Mutations in a minibinder against the bacterial beta sliding clamp

The target was the bacterial beta sliding clamp.

Target sequence: MKIQGDYFEMVFPRPDYEFPDYRRILPTSFKTILEVNREELLETVNRSLGADKVRLTREDGVLSITGKIGEGNFTHKVNVAGEGEMKATYNPKFLRDALIAMDSELVTIGFVETNSPLQMTPEDGEGEKYLVMPIRDI

Starting binder sequence: QVLYSDDHSFLLIITEDGITATVDDDGKRIPFDESTEIEENVFENVNEEEGATLLIRVEDGIVTLTFRKGDDVYVYEFPLNQ

Co-folded model of the target and the binder:
Amino acid sequence: MKIQGDYFEMVFPRPDYEFPDYRRILPTSFKTILEVNREELLETVNRSLGADKVRLTREDGVLSITGKIGEGNFTHKVNVAGEGEMKATYNPKFLRDALIAMDSELVTIGFVETNSPLQMTPEDGEGEKYLVMPIRDI
Amino acid sequence: QVLYSDDHSFLLIITEDGITATVDDDGKRIPFDESTEIEENVFENVNEEEGATLLIRVEDGIVTLTFRKGDDVYVYEFPLNQ
Repeated sequence: MKIQGDYFEMVFPRPDYEFPDYRRILPTSFKTILEVNREELLETVNRSLGADKVRLTREDGVLSITGKIGEGNFTHKVNVAGEGEMKATYNPKFLRDALIAMDSELVTIGFVETNSPLQMTPEDGEGEKYLVMPIRDI
Repeated sequence: QVLYSDDHSFLLIITEDGITATVDDDGKRIPFDESTEIEENVFENVNEEEGATLLIRVEDGIVTLTFRKGDDVYVYEFPLNQ
């Protein structure tokens, strides 16, 4: 049996480089993938910095950031595109640090599960992955 | 001393060329120059000027991140997602 080589001309060789093995910790599948305006999310996170931790919940096209400052509870909302539900707790300062490090208009949020790292990537960036470790709260 | 930190968190920035961490609320970035596999599935990342080491262990479907800086050790675990 011979396989004609016409398709060989359409096959690009993958770069034959060895990934540093630490990249094995990066998620390969996500329960939830959202797209959000970076400046709007950053502004919302900045309003939340008085809290030691915030809960991020996504439902019905809206991402809610909920927390507590002193005895006051707050909920801030930002519109997001994408698919999937999300519920996890983070230190808002690391969310801010990640968003400040980017320059993109849009950020892709990859969510695996409540106790796994949150992945944020600039939409048009070159492979930068920002992993924010969640707070394992009671 | 070892600080187990279910409520202590950090940010990792991972690129094609390396890893940078922010581990305190002050936003200080600690870049790591190279990653070395010191044992099977254990990767050591060192910044000698900061006295910092990030160990990444992948074992039995669990990722363990151990960040050492000076006398402090911070440990975080999560399931490997493949």

All structures and outcomes described here were predicted by computation, and none was tested experimentally.

In the first design, mutating binder Phe78 to Tyr seemed to enhance predicted affinity. The phenylalanine, on a binder strand, had rested against target Pro117. Tyrosine kept that contact, reached target Met133 and formed a hydrogen bond to the backbone of target Ile25. Its hydroxyl probably supplied a polar anchor while the ring preserved the nonpolar fit. This design became the incumbent, the best so far and the basis for further mutations.

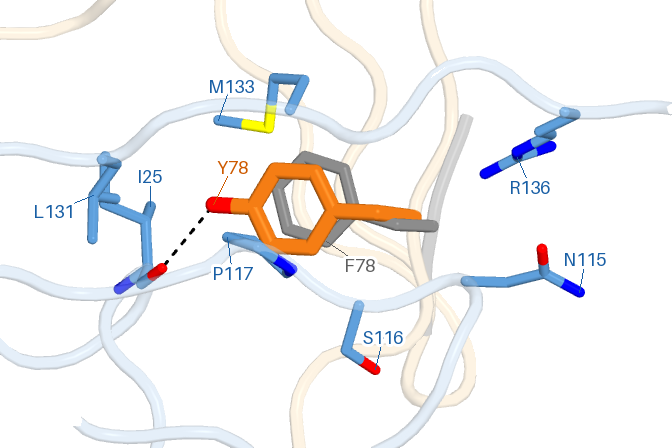
Phe78 to Tyr near target Ile25, Pro117 and Met133, with the old side chain gray, the new one orange and target residues blue. Throughout, dashed lines are the polar contacts of just the one model drawn; only those that persist from model to model count as bonds in the text.

Following mutation of binder Glu34 to Phe, predicted binding was essentially unaltered. In this loop, the glutamate had lain against target Tyr17, whereas the phenylalanine only grazed target Tyr22. A large nonpolar side chain offers little unless it finds a surface to cover. The incumbent stayed.

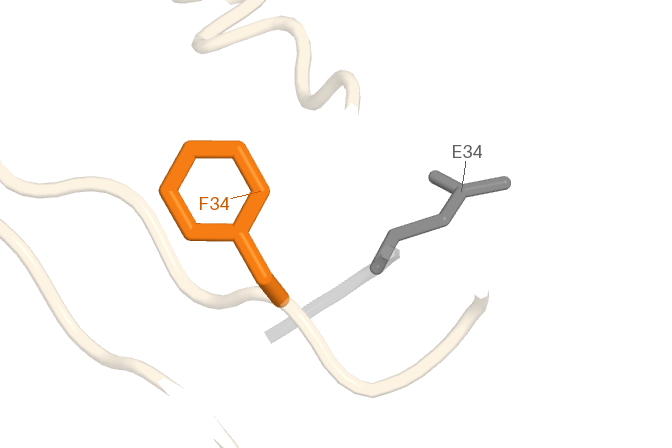
Glu34 to Phe, with the old binder overlaid on the new pose and no target residue near enough to draw.

Binder Arg29 to Glu was likely, relative to the incumbent, beneficial for binding. The contacts did not explain this. On its strand, the arginine had only brushed target Ala101, and the glutamate sat near target Asp97, where like charges should repel. Binder Ser9 also moved its hydrogen bond from the backbone of target Met133 to target Asn91, but that had happened in the previous design without benefit. Glu29 was carried forward with Tyr78.

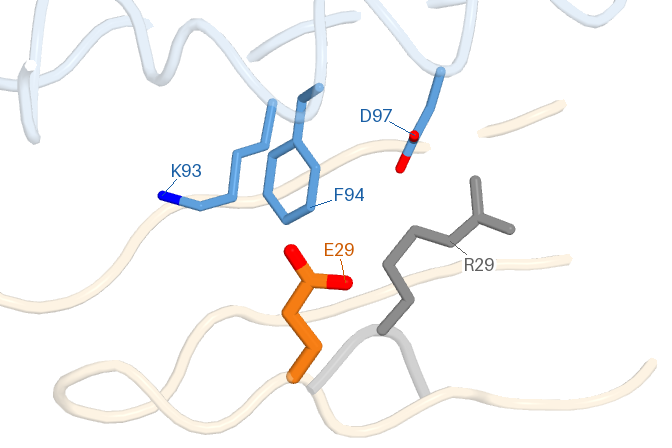
Arg29 to Glu near target Lys93, Phe94 and Asp97, with the old binder overlaid on the new pose.

Combining binder Leu3 to Tyr, Ile14 to Val, Glu34 to Phe and Val63 to Leu made predicted binding stronger. Positions 3 and 34 had no steady target contact before or after. Val14 gave up the isoleucine's side-chain contacts with target Arg23, Lys129 and Leu131, but kept those with Tyr22, Ile25 and Leu26, along with the backbone hydrogen bond to Lys129. On another strand, the longer Leu63 reached target Met133 as well as Ile25. A better nonpolar fit around Ile25 was a plausible cause, although no single mutation could be credited. All four entered the incumbent.

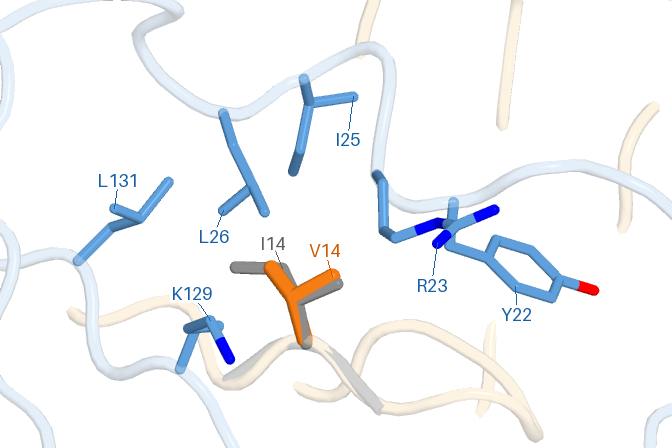
Ile14 to Val among target Tyr22, Arg23, Ile25, Leu26, Lys129 and Leu131.

Binder Glu37 to Val seemed to leave predicted affinity intact. This strand residue had touched target Pro20, and valine added contact with target Tyr22. A small hydrophobic side chain suits these rings, but the added contact apparently counted for little. The mutation was not kept.

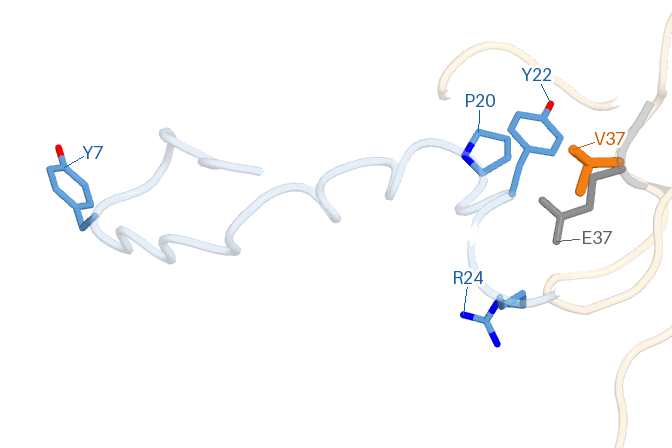
Glu37 to Val near target Pro20, Tyr22 and Arg24.

After binder Glu16 was changed to Leu, modelled binding was much the same. The loop glutamate had only skimmed target Tyr22, and leucine made similarly faint contact with target Tyr22 and Arg23. Presumably too little of it was buried to matter, and Glu16 remained.

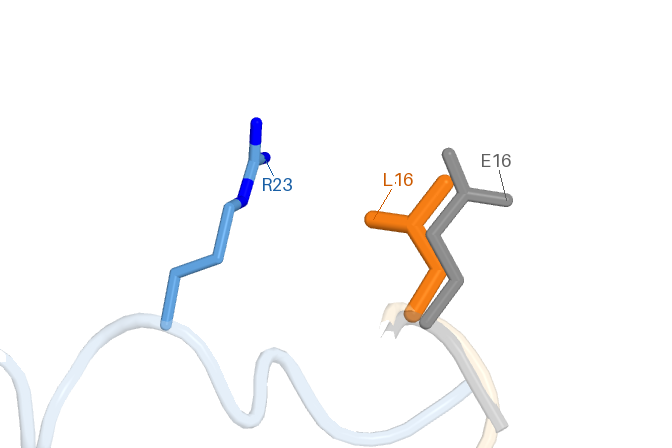
Leu in place of Glu16, near target Arg23.

Together, binder Leu12 to Ala, Ser35 to Arg, Glu40 to Ser and Asn41 to Leu were predicted to be highly detrimental relative to the incumbent. Ala12 kept the backbone hydrogen bond between its strand and target Leu131 but lost the leucine's contact with Met133. Leu41, in a loop, could not make the asparagine's side-chain hydrogen bond to target Arg24 and merely brushed Asp21. Loop positions 35 and 40 had little or no contact in either form. The losses at positions 12 and 41 were reasonable suspects, but their effects could not be separated. The design was discarded.

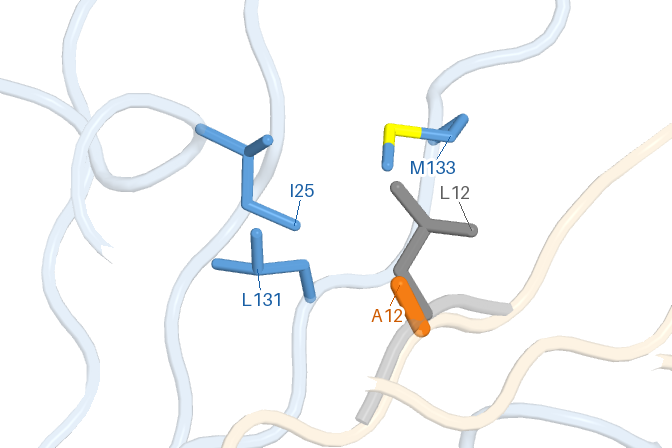
Leu12 to Ala beside target Ile25, Leu131 and Met133.

Binder Leu12 to Val made no appreciable difference to computed binding. Valine preserved both the backbone bond to target Leu131 and the contact with Met133 that alanine had lost. A branched nonpolar side chain therefore appeared sufficient here, even a shorter one. The incumbent retained leucine.

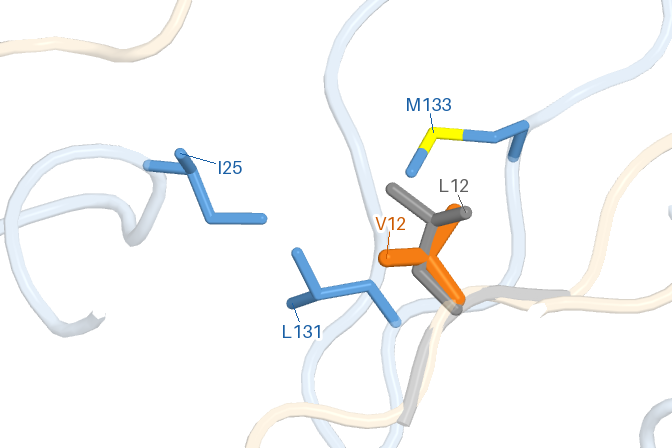
Leu12 to Val beside target Ile25, Leu131 and Met133.

Binder Phe34 to Val appeared to leave expected affinity intact. Neither loop side chain touched the target steadily. Together with the earlier neutral change from glutamate, this suggested that Phe34 had contributed little to the combination that introduced it. The incumbent was unchanged.

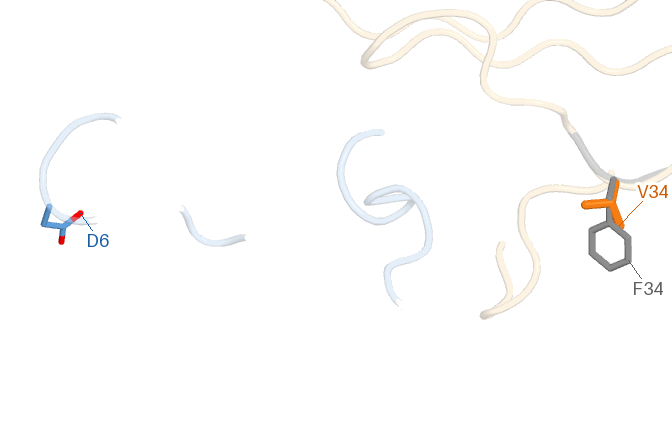
Phe34 to Val near target Asp6.

Following binder Glu16 to Ser, predicted binding was effectively unaltered. Serine, like glutamate, only grazed target Tyr22. Acidic, hydrophobic and small polar residues had now fared alike in this loop, as expected at the fringe of an interface. Serine was not adopted.

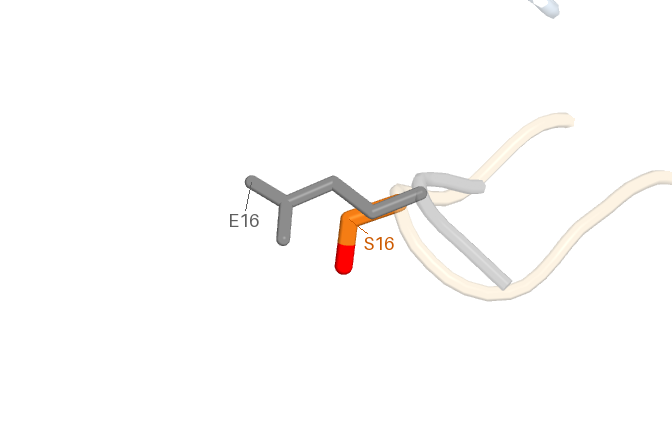
Glu16 to Ser, with no target residue close enough to be shown.

Binder Asn41 to Asp was likely neutral for binding compared with the incumbent. The asparagine had lain against target Arg24 and hydrogen-bonded to it, and aspartate formed a salt bridge instead. Charge pairs in exposed loops compete with water, which may explain why the ionic interaction offered no advantage. Asn41 stayed.

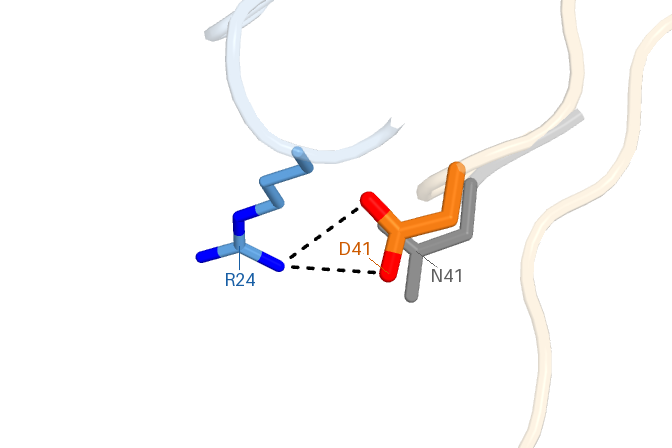
Asn41 to Asp next to target Arg24.

Binder Val58 to Glu made modelled binding no different. The strand valine had nestled against target Ile25, while glutamate only skimmed Ile25 and Arg24. A charged residue is a poor partner for isoleucine, so its tolerance suggested that position 58 lay at the dispensable edge of this patch. The mutation was set aside.

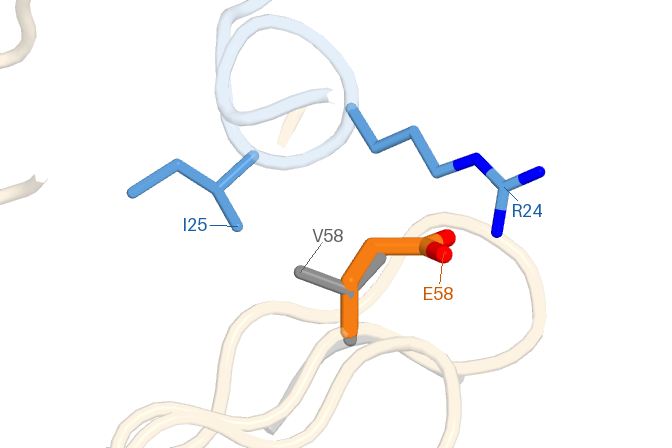
Val58 to Glu near target Arg24 and Ile25.

Binder Glu37 to Asp seemed to preserve predicted affinity. The shorter acid still touched target Pro20. Elsewhere, binder Phe43 and Ile56 lost contact with target Ile25, while binder Ser35 and Leu80 gained backbone hydrogen bonds, and these changes may have offset one another. Position 37 had now tolerated both valine and aspartate, and the incumbent stood.

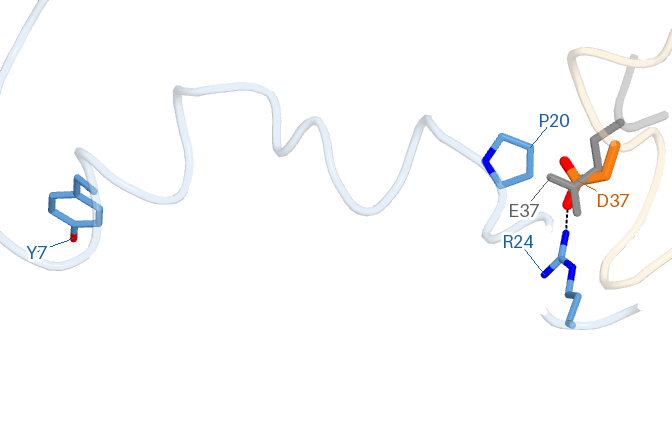
Glu37 to Asp near target Tyr7, Pro20 and Arg24.

Following binder Thr22 to Ile, Asn41 to Ser, Val58 to Thr and Leu65 to Ile, predicted binding was greatly reduced. Thr22, on a strand, had met the ring of target Phe94, but isoleucine made no steady contact despite being more hydrophobic. Thr58 lost the valine's contact with target Ile25 and only brushed Arg24. Ser41 still hydrogen-bonded to target Arg24, and Ile65 still met target Met133. Since position 58 had tolerated glutamate, the loss at Phe94 was the more plausible cause, but it was not tested alone. None of these mutations was kept.

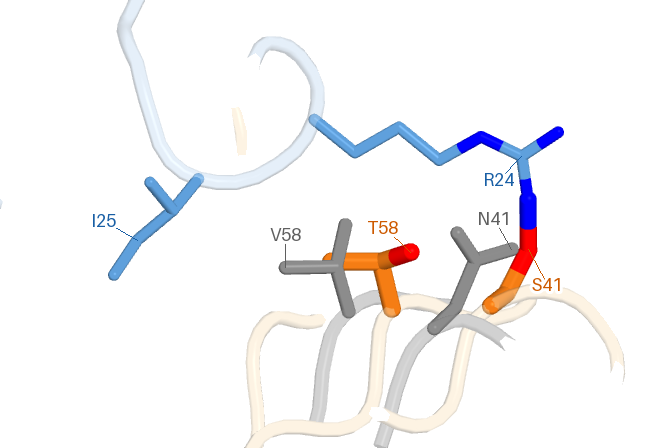
Val58 to Thr and Asn41 to Ser near target Arg24 and Ile25.

Binder Ile13 to Trp was predicted to be neutral relative to the incumbent. Both strand residues lay against target Glu128 and Tyr130, and tryptophan added hydrogen bonds to them. The site accommodated the large ring, but the new bonds may simply have replaced bonds to water. Ile13 was retained.

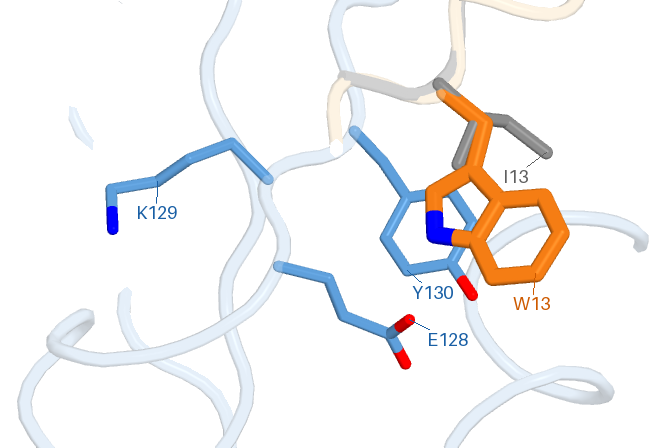
Ile13 to Trp beside target Glu128, Lys129 and Tyr130.

Combining binder Ile19 to Val, Val23 to Arg, Phe43 to Tyr and Tyr78 to Lys made computed binding weaker. All four positions lay on strands. Val19 and Tyr43 kept their predecessors' contacts with target Tyr22 and Ile25, and Tyr43 added Pro20. Arg23, like the valine, only grazed target Phe94. Lys78 still met target Met133 and Pro134 but exchanged Pro117 for Asn115. A flexible, charged chain might suit that nonpolar surface less well than a ring, although this design could not assign the loss to any one mutation. The incumbent was kept.

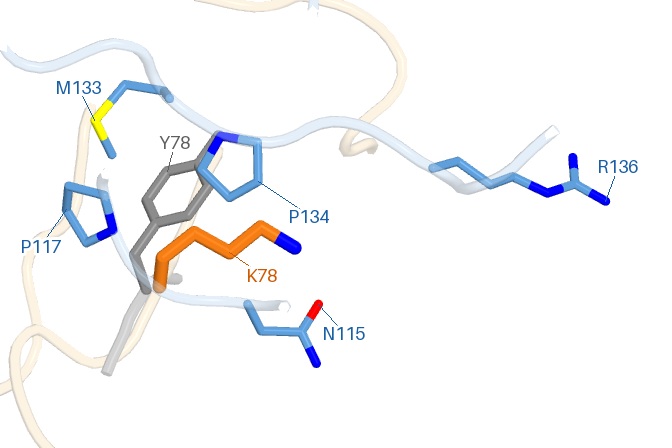
Tyr78 to Lys among target Asn115, Pro117, Met133, Pro134 and Arg136.

Binder Leu80 to Gln seemed to leave modelled affinity intact. The loop leucine had made nonpolar contacts with target Ile25, Pro27 and Pro117. Glutamine instead hydrogen-bonded to the backbone of target Arg24, Ile25 and Leu26. Because this site offered both hydrophobic side chains and accessible backbone, either chemistry could apparently serve. Leu80 remained.

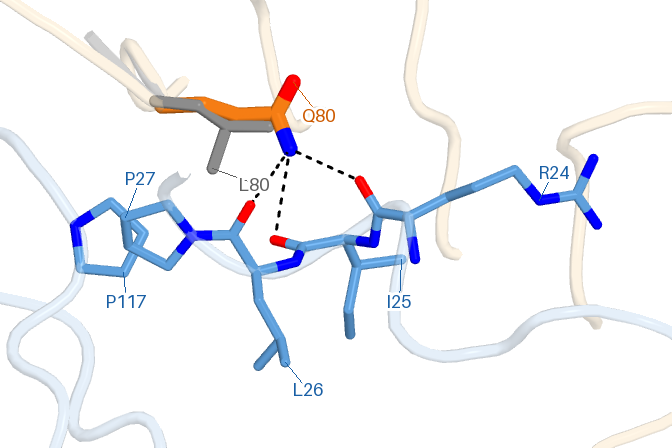
Leu80 to Gln near target Arg24, Ile25, Leu26, Pro27 and Pro117.

Following binder Val23 to Arg alone, predicted binding was reduced. Both side chains only brushed target Phe94, so direct contacts did not explain the result. The effect may have been indirect, since valine favors strand structure, and binder Ser9 shifted its hydrogen bond from target Asn91 back to the Met133 backbone. Arg23 could therefore have accounted for the loss in the earlier combination, leaving the effect of Lys78 unresolved. Val23 stayed.

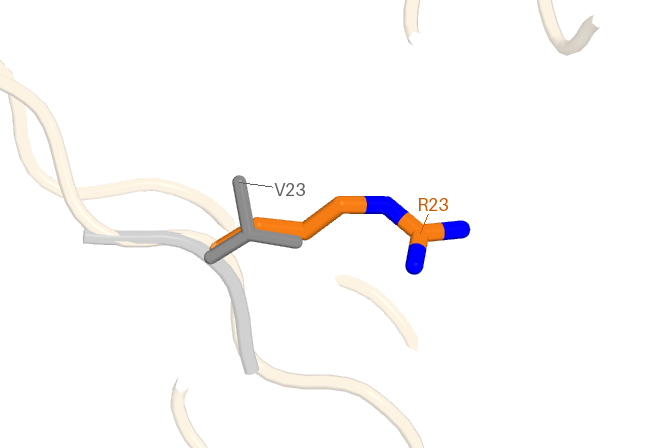
Val23 to Arg, with no target residue within drawing range.

The best design overall was thus the fourth, carrying Leu3 to Tyr, Ile14 to Val, Arg29 to Glu, Glu34 to Phe, Val63 to Leu and Phe78 to Tyr. It was predicted to bind far better than the starting binder, and its interface was modelled with confidence.

Final binder sequence: QVYYSDDHSFLLIVTEDGITATVDDDGKEIPFDFSTEIEENVFENVNEEEGATLLIRVEDGILTLTFRKGDDVYVYEYPLNQ

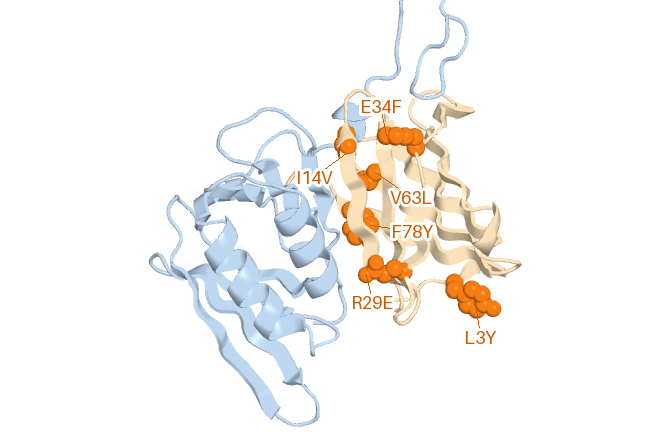
The final complex, with the target pale blue, the binder pale orange and side chains that differ from the start shown as orange spheres.

The predictions favored a binder that paired a strand with the target, using the backbones of binder Phe10, Leu12 and Val14 to meet target Met133, Leu131 and Lys129. Nonpolar side chains surrounded this pairing. Binder Phe10, Leu12, Leu63 and Leu65 covered target Met133, while binder Val14, Ile19 and Phe43 covered target Tyr22 and Ile25. Binder Leu11 and Thr22 met target Phe94. Tyrosine was preferred to phenylalanine at binder position 78, beside target Pro117 and Met133, although its initial hydrogen bond did not persist in the final model. Glutamate was preferred to arginine at position 29, for reasons that remained unclear.

At the rim, the models accepted asparagine or aspartate at binder position 41, facing target Arg24. Binder positions 13, 16, 34, 37, 58 and 80 tolerated changes of chemistry, and extra hydrogen bonds at 13 and 80 brought no predicted gain. The clearest thing to avoid was arginine at binder position 23. More tentatively, because the evidence came from combined mutations, the predictions favored keeping a nonpolar side chain larger than alanine at position 12, a polar partner for target Arg24 at position 41, and threonine at position 22.